The starting design is a nanobody set against a bacterial nicotinamidase, resting mainly on the enzyme's surface loops.

Target sequence: MGKDVKKALVIIDVQKDFCEGGVLPASDTFSLIEPLNDAINWCVKNDILCVFTRDWHPVNHASFIEFGGTWKPHCVQGSEGAEFAEGLFIPGHSLIIDIETDSNKLNTTYSAFENTNLESKLDRLGIKEIAAAGIATDYCVRATVLDALKYGFKCTVLTDMVRAIDVMEIDSIEALGEMEDTGAKLLTSEEWMNVS

Starting nanobody: QVQLVETGGGSVQAGDSLTLSCAASERDFRRYDVGWYRQVPGKEREPVAALPWIGGIANYADSVEGRFTISRDNAKNTMYLRMSSLKPEDTAVYYCAAADPRITPGRFDYWGQGTQVTVSS

Residues are numbered sequentially along each chain, not by an antibody scheme. In CDR1, the binder's R30 and R31 lie against target M168, and R31 forms a salt bridge with target D171. CDR2 covers target I65, W71, K72, Y139, I165 and V167. CDR3 reaches target T70, Y139 and the stretch from T108 to Y110, while framework Y37 hydrogen bonds to the backbone of target G68.

All structures and binding effects here are computed, not measured. Each variant is compared with the baseline, the best design up to that point.

The first swap is G106A in CDR3, where the glycine only grazes target A62, S63 and G68 through W71. With it applied, predicted binding is reduced. The model finds no reliable pose, so there are no new contacts to read. Even a methyl group may crowd this spot, or the loop may need backbone angles that favor glycine.

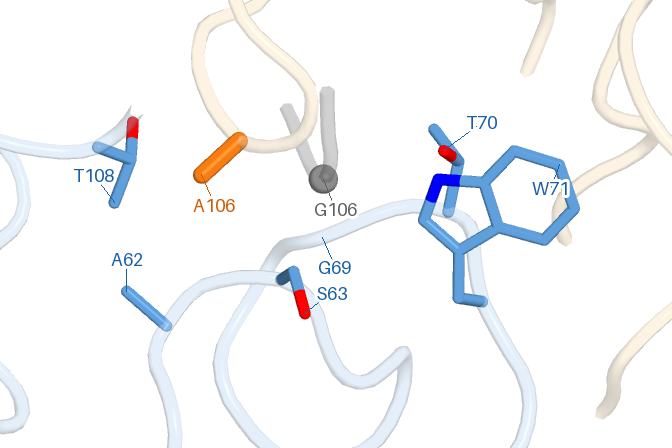
G106A beside target S63, T70 and W71, with the old side chain in gray, the new one in orange and target residues in blue. Only one of the repeated predictions is pictured each time, with dashes for its possible hydrogen bonds; the text counts only contacts that most of the models share.

R107E reverses the charge of a CDR3 arginine that hydrogen bonds to target T108. This mutant looks like a step backward in the prediction. Its placement is uncertain, but glutamate is shorter and cannot donate hydrogen bonds as arginine does, so it may fail to hold T108.

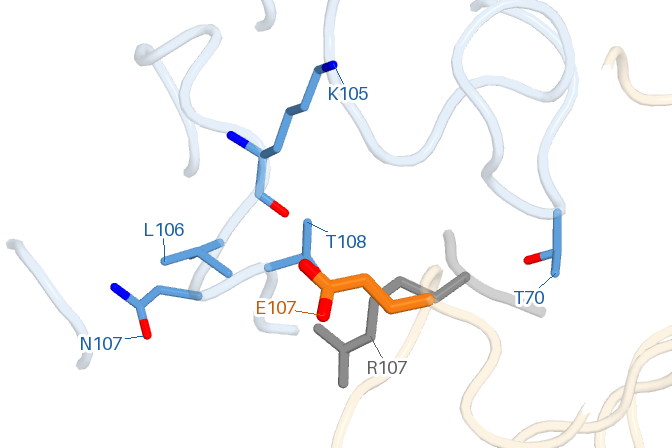
R107E near target L106, N107 and T108.

R102F replaces a CDR3 arginine that lies against target Y139. It weakens predicted binding, and no dependable pose emerges. A ring could in principle stack on tyrosine, but the target's acidic D138 and D171 are nearby and probably suit a positive charge better.

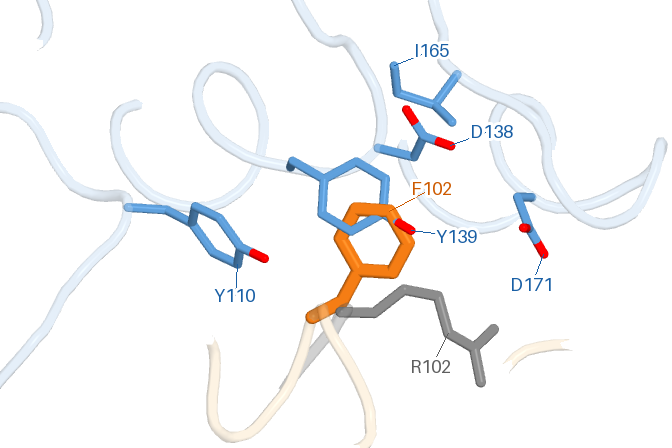
R102F laid onto the earlier design's pose, with target D138, Y139 and D171.

R107K keeps the positive charge on the binder residue that bonds to target T108. With lysine in place, the modelled binder plausibly holds the target less well, again without a settled pose. Since both lysine and glutamate fall short, arginine's reach and flat guanidinium group may matter beyond its charge.

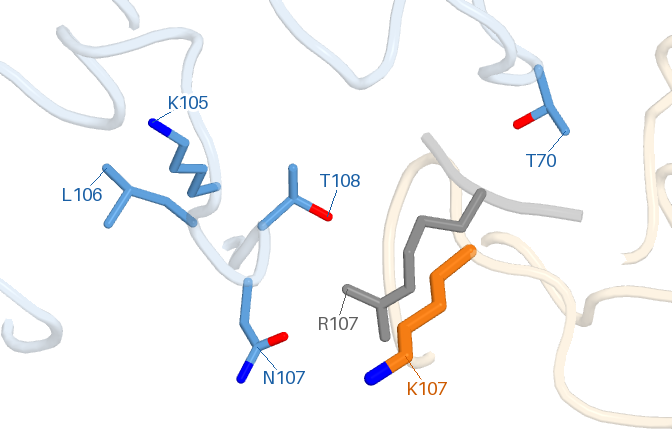
R107K near target N107 and T108.

P101W changes a CDR3 proline whose backbone hydrogen bonds to target Y110. With this swap, binding is expected to drop. No trustworthy pose shows why, though tryptophan adds considerable bulk and removes a ring that may hold the backbone in position.

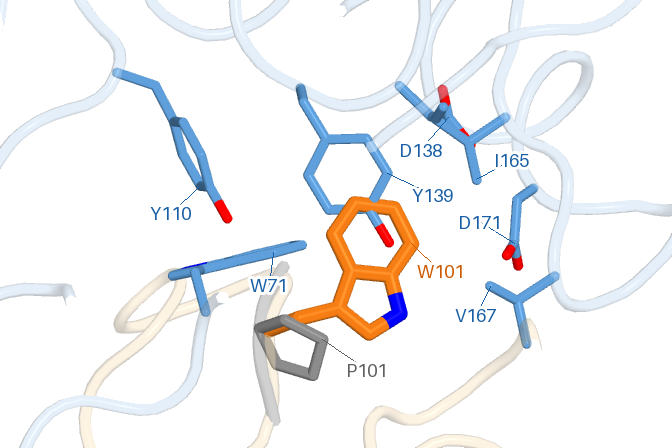
P101W laid onto the earlier design's pose, among target W71, Y110 and Y139.

G106D puts an acid in place of the binder glycine that skims the target loop around T70. The mutant looks like a setback in the model, which cannot place it with confidence. As neutral alanine also does worse, having a side chain at all is a likelier problem than the charge.

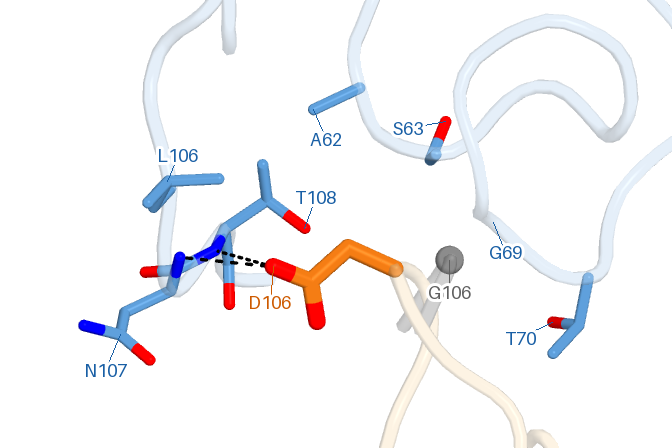
G106D near target S63, G69 and T70.

P52V alters a CDR2 proline that only brushes target T70. It improves predicted binding and joins the baseline. The valine now packs against T70, while binder D33 loses both its hydrogen bond and its packing there. A branched nonpolar side chain seems to serve this threonine, which has a methyl group to bury, better than the aspartate's contact does.

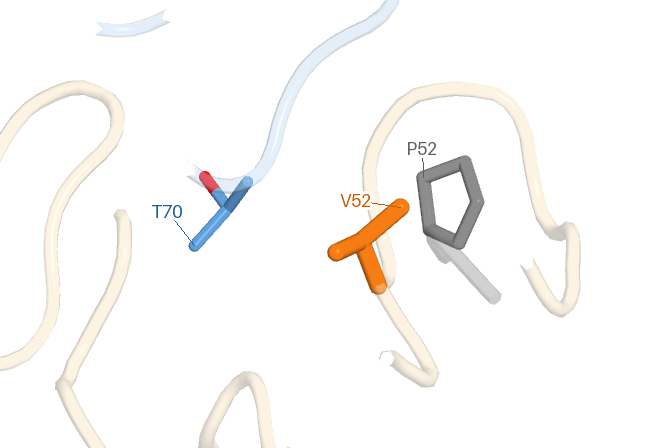
P52V next to target T70.

D33I follows in CDR1, where the aspartate now makes only glancing contact with target T70 and W71. With isoleucine in place, the binder plausibly binds about the same in the model, so D33 stays. The isoleucine packs on both residues, binder P101 gains contact with target W71, and binder F108 with target G69. The contacts do not explain why this extra packing brings no benefit.

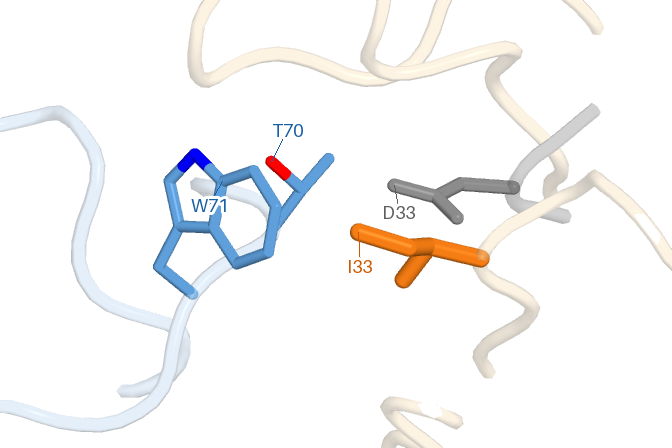
D33I beside target T70 and W71.

W53L shrinks a CDR2 tryptophan that rests on target V167 and M168. With it applied, predicted binding is greatly enhanced, and the swap is carried forward. Leucine keeps V167 and gives up M168, while over in CDR3 the backbone of G106 gains a hydrogen bond to target T70. The likely reading is that a smaller aliphatic group covers V167 well enough, and the bulky indole hinders the seating of the rest of the binder.

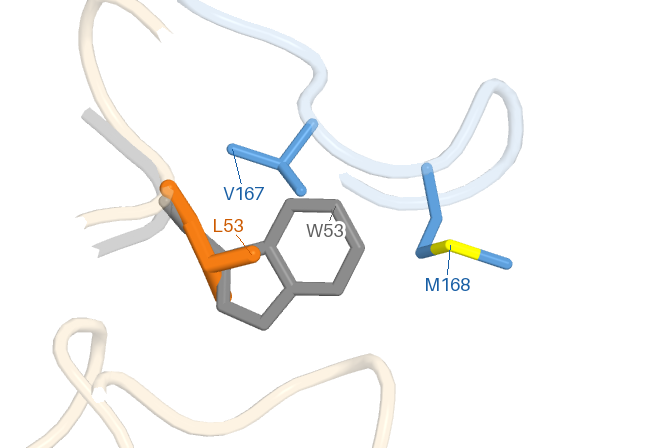
W53L with target V167 and M168.

R30E reverses the charge of a CDR1 arginine lying on target M168. The mutant looks like a wash in the prediction and is not kept. Glutamate hardly reaches M168, which suggests that neither this contact nor the charge at this position contributes much.

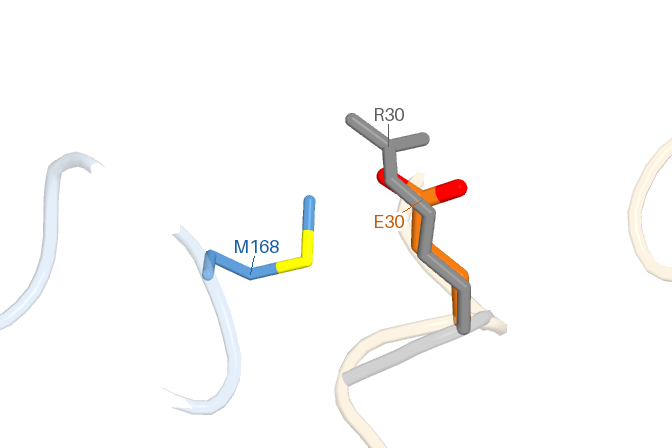
R30E beside target M168.

L53V further shortens the binder side chain that covers target V167. It has essentially no effect on predicted binding, so leucine remains. Valine still packs on V167. The binder's G106 loses a hydrogen bond to target T70, while its P47 gains packing on target G68, its A50 packs on T70, and its D62 backbone bonds to target E66. These shifts may offset one another, and either aliphatic residue appears to fit.

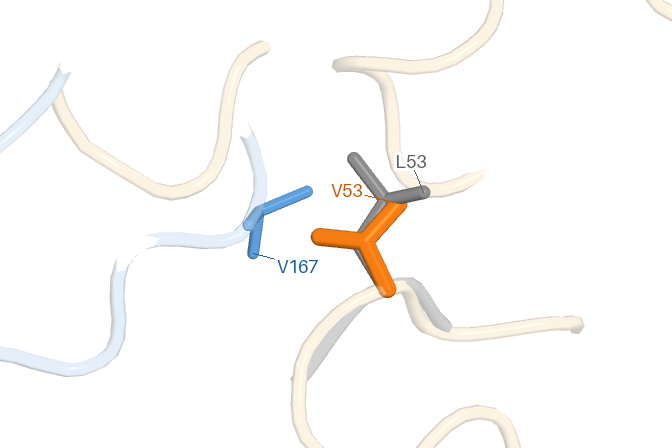
L53V against target V167.

F108L trims a CDR3 phenylalanine that packs on target T70. With leucine in place, the binder plausibly binds better in the model, and this becomes the baseline. Leucine keeps T70, and binder P47, A50 and D62 pick up contacts with target G68, T70 and E66 respectively. Removing the ring may let that face settle closer. The same contacts appear with L53V without a net gain, but here the G106 bond survives too.

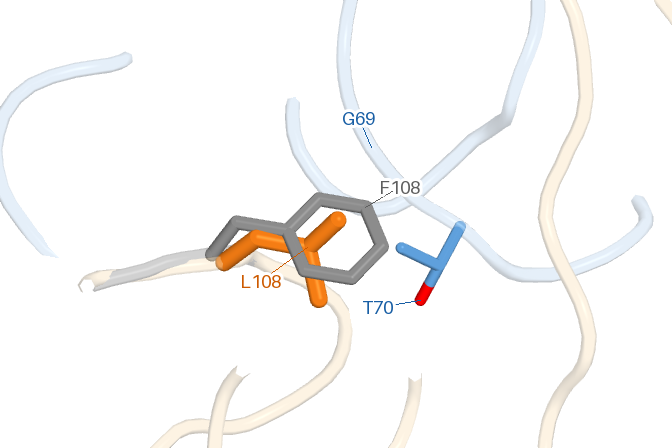
F108L beside target G69 and T70.

L53W returns tryptophan to the CDR2 position over target V167, now alongside binder L108. With it applied, binding is expected to fall sharply. Tryptophan still touches V167, but binder I54 loses target Y139, G106 loses a hydrogen bond to target T70, and R107 comes off target T108. The indole fares badly in both backgrounds, which supports the idea that bulk here unseats other parts of the interface.

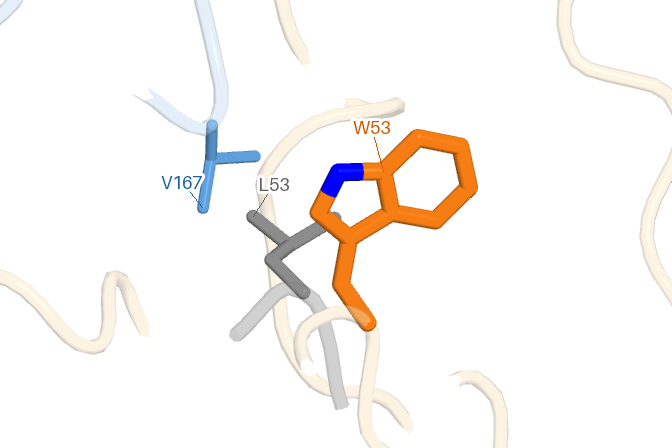
L53W against target V167.

G106I replaces the binder glycine whose backbone now hydrogen bonds to target T70. This mutant looks like a large step backward in the prediction. Isoleucine packs on target T108, and the T70 bonds are gone. Binder I54 moves from target Y139 to W71, and binder D62 loses target E66. New links form from binder R31 to target E174 and from binder T104 to the target's T108 backbone, but they do not compensate. The side chain probably keeps CDR3 from lying close to T70.

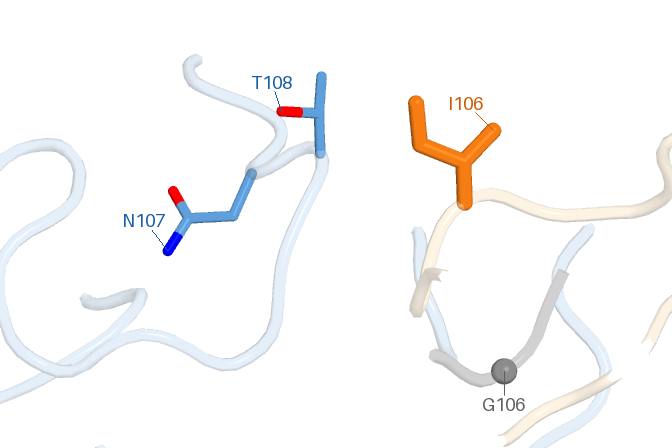
G106I near target N107 and T108, with the old binder laid onto the new pose.

R102Y changes the binder arginine that packs on target Y139 and, in this baseline, forms salt bridges with target D171 and E174. It greatly weakens predicted binding. Tyrosine packs on Y139 and D171 and hydrogen bonds to D171 and, through a backbone contact, to target R142. The salt bridges vanish, however, along with a bond from binder G106 to target T70 and the packing of binder R107 on target T108. Taken with R102F, this suggests that a neutral ring cannot replace a cation at this acidic patch.

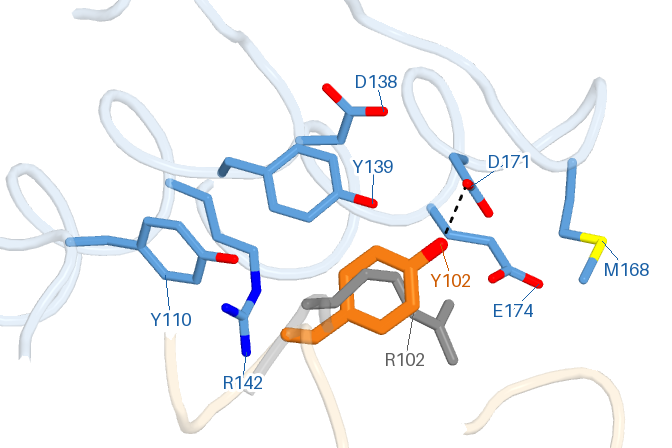
R102Y among target Y139, R142, D171 and E174.

G106S gives a small polar side chain to the binder glycine bonded to target T70. With serine in place, the modelled binder plausibly binds much worse. Serine hydrogen bonds to T70 and to the backbones of target S63 and T70, and packs on S63 and target W71. Yet binder R102 loses its salt bridges to target D171 and E174, and binder P47 leaves target G68. As with the other replacements here, making room for a side chain probably displaces the loop, at a cost that local contacts cannot repay.

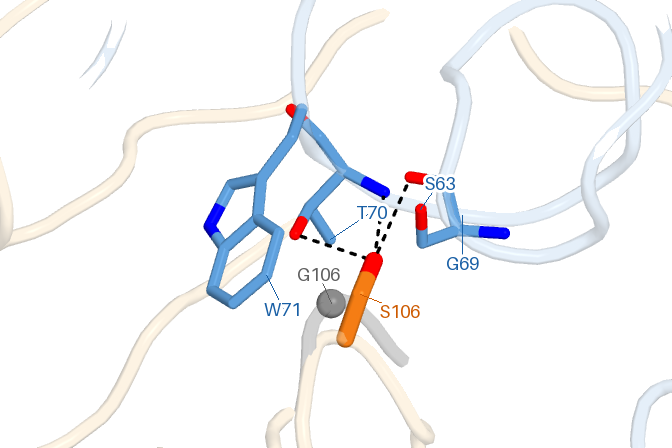
G106S among target S63, T70 and W71.

The best design overall carries P52V, W53L and F108L. It is predicted to bind far better than the start, and its interface is modelled with confidence.

Final nanobody: QVQLVETGGGSVQAGDSLTLSCAASERDFRRYDVGWYRQVPGKEREPVAALVLIGGIANYADSVEGRFTISRDNAKNTMYLRMSSLKPEDTAVYYCAAADPRITPGRLDYWGQGTQVTVSS

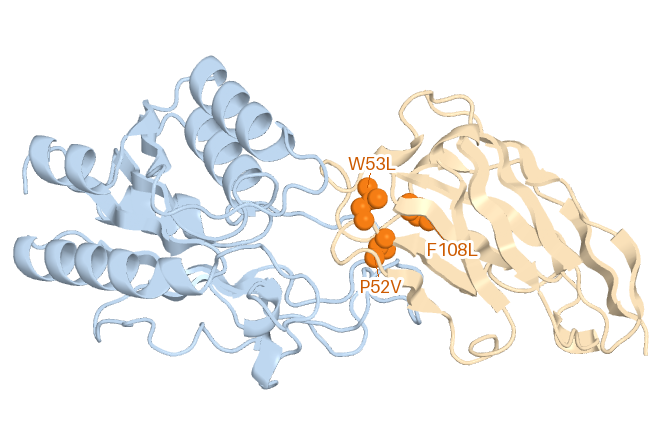
The whole final complex, with the target in pale blue, the binder in pale orange and the side chains that differ from the start as orange spheres.

On this target, the predictions favor a close fit around T70, with modest nonpolar side chains from the binder (V52 and L108) and the bare backbone of G106. Over target V167 they favor leucine or valine at binder position 53. Arginine is preferred at binder 102, where it lies on target Y139 and pairs with D171 and E174. Along target T108 to Y110, they favor keeping the binder's P101 and R107, although each replacement there leaves the pose uncertain. Binder Y37, I54, N59 and R31 also make contacts but are untested, while positions 30 and 33 each tolerate the one swap tried.

The changes to avoid are a side chain at binder 106, an aromatic ring at 102, and tryptophan at 53 or 101. Added contacts alone are a poor guide, since the largest predicted gain comes from making a side chain smaller.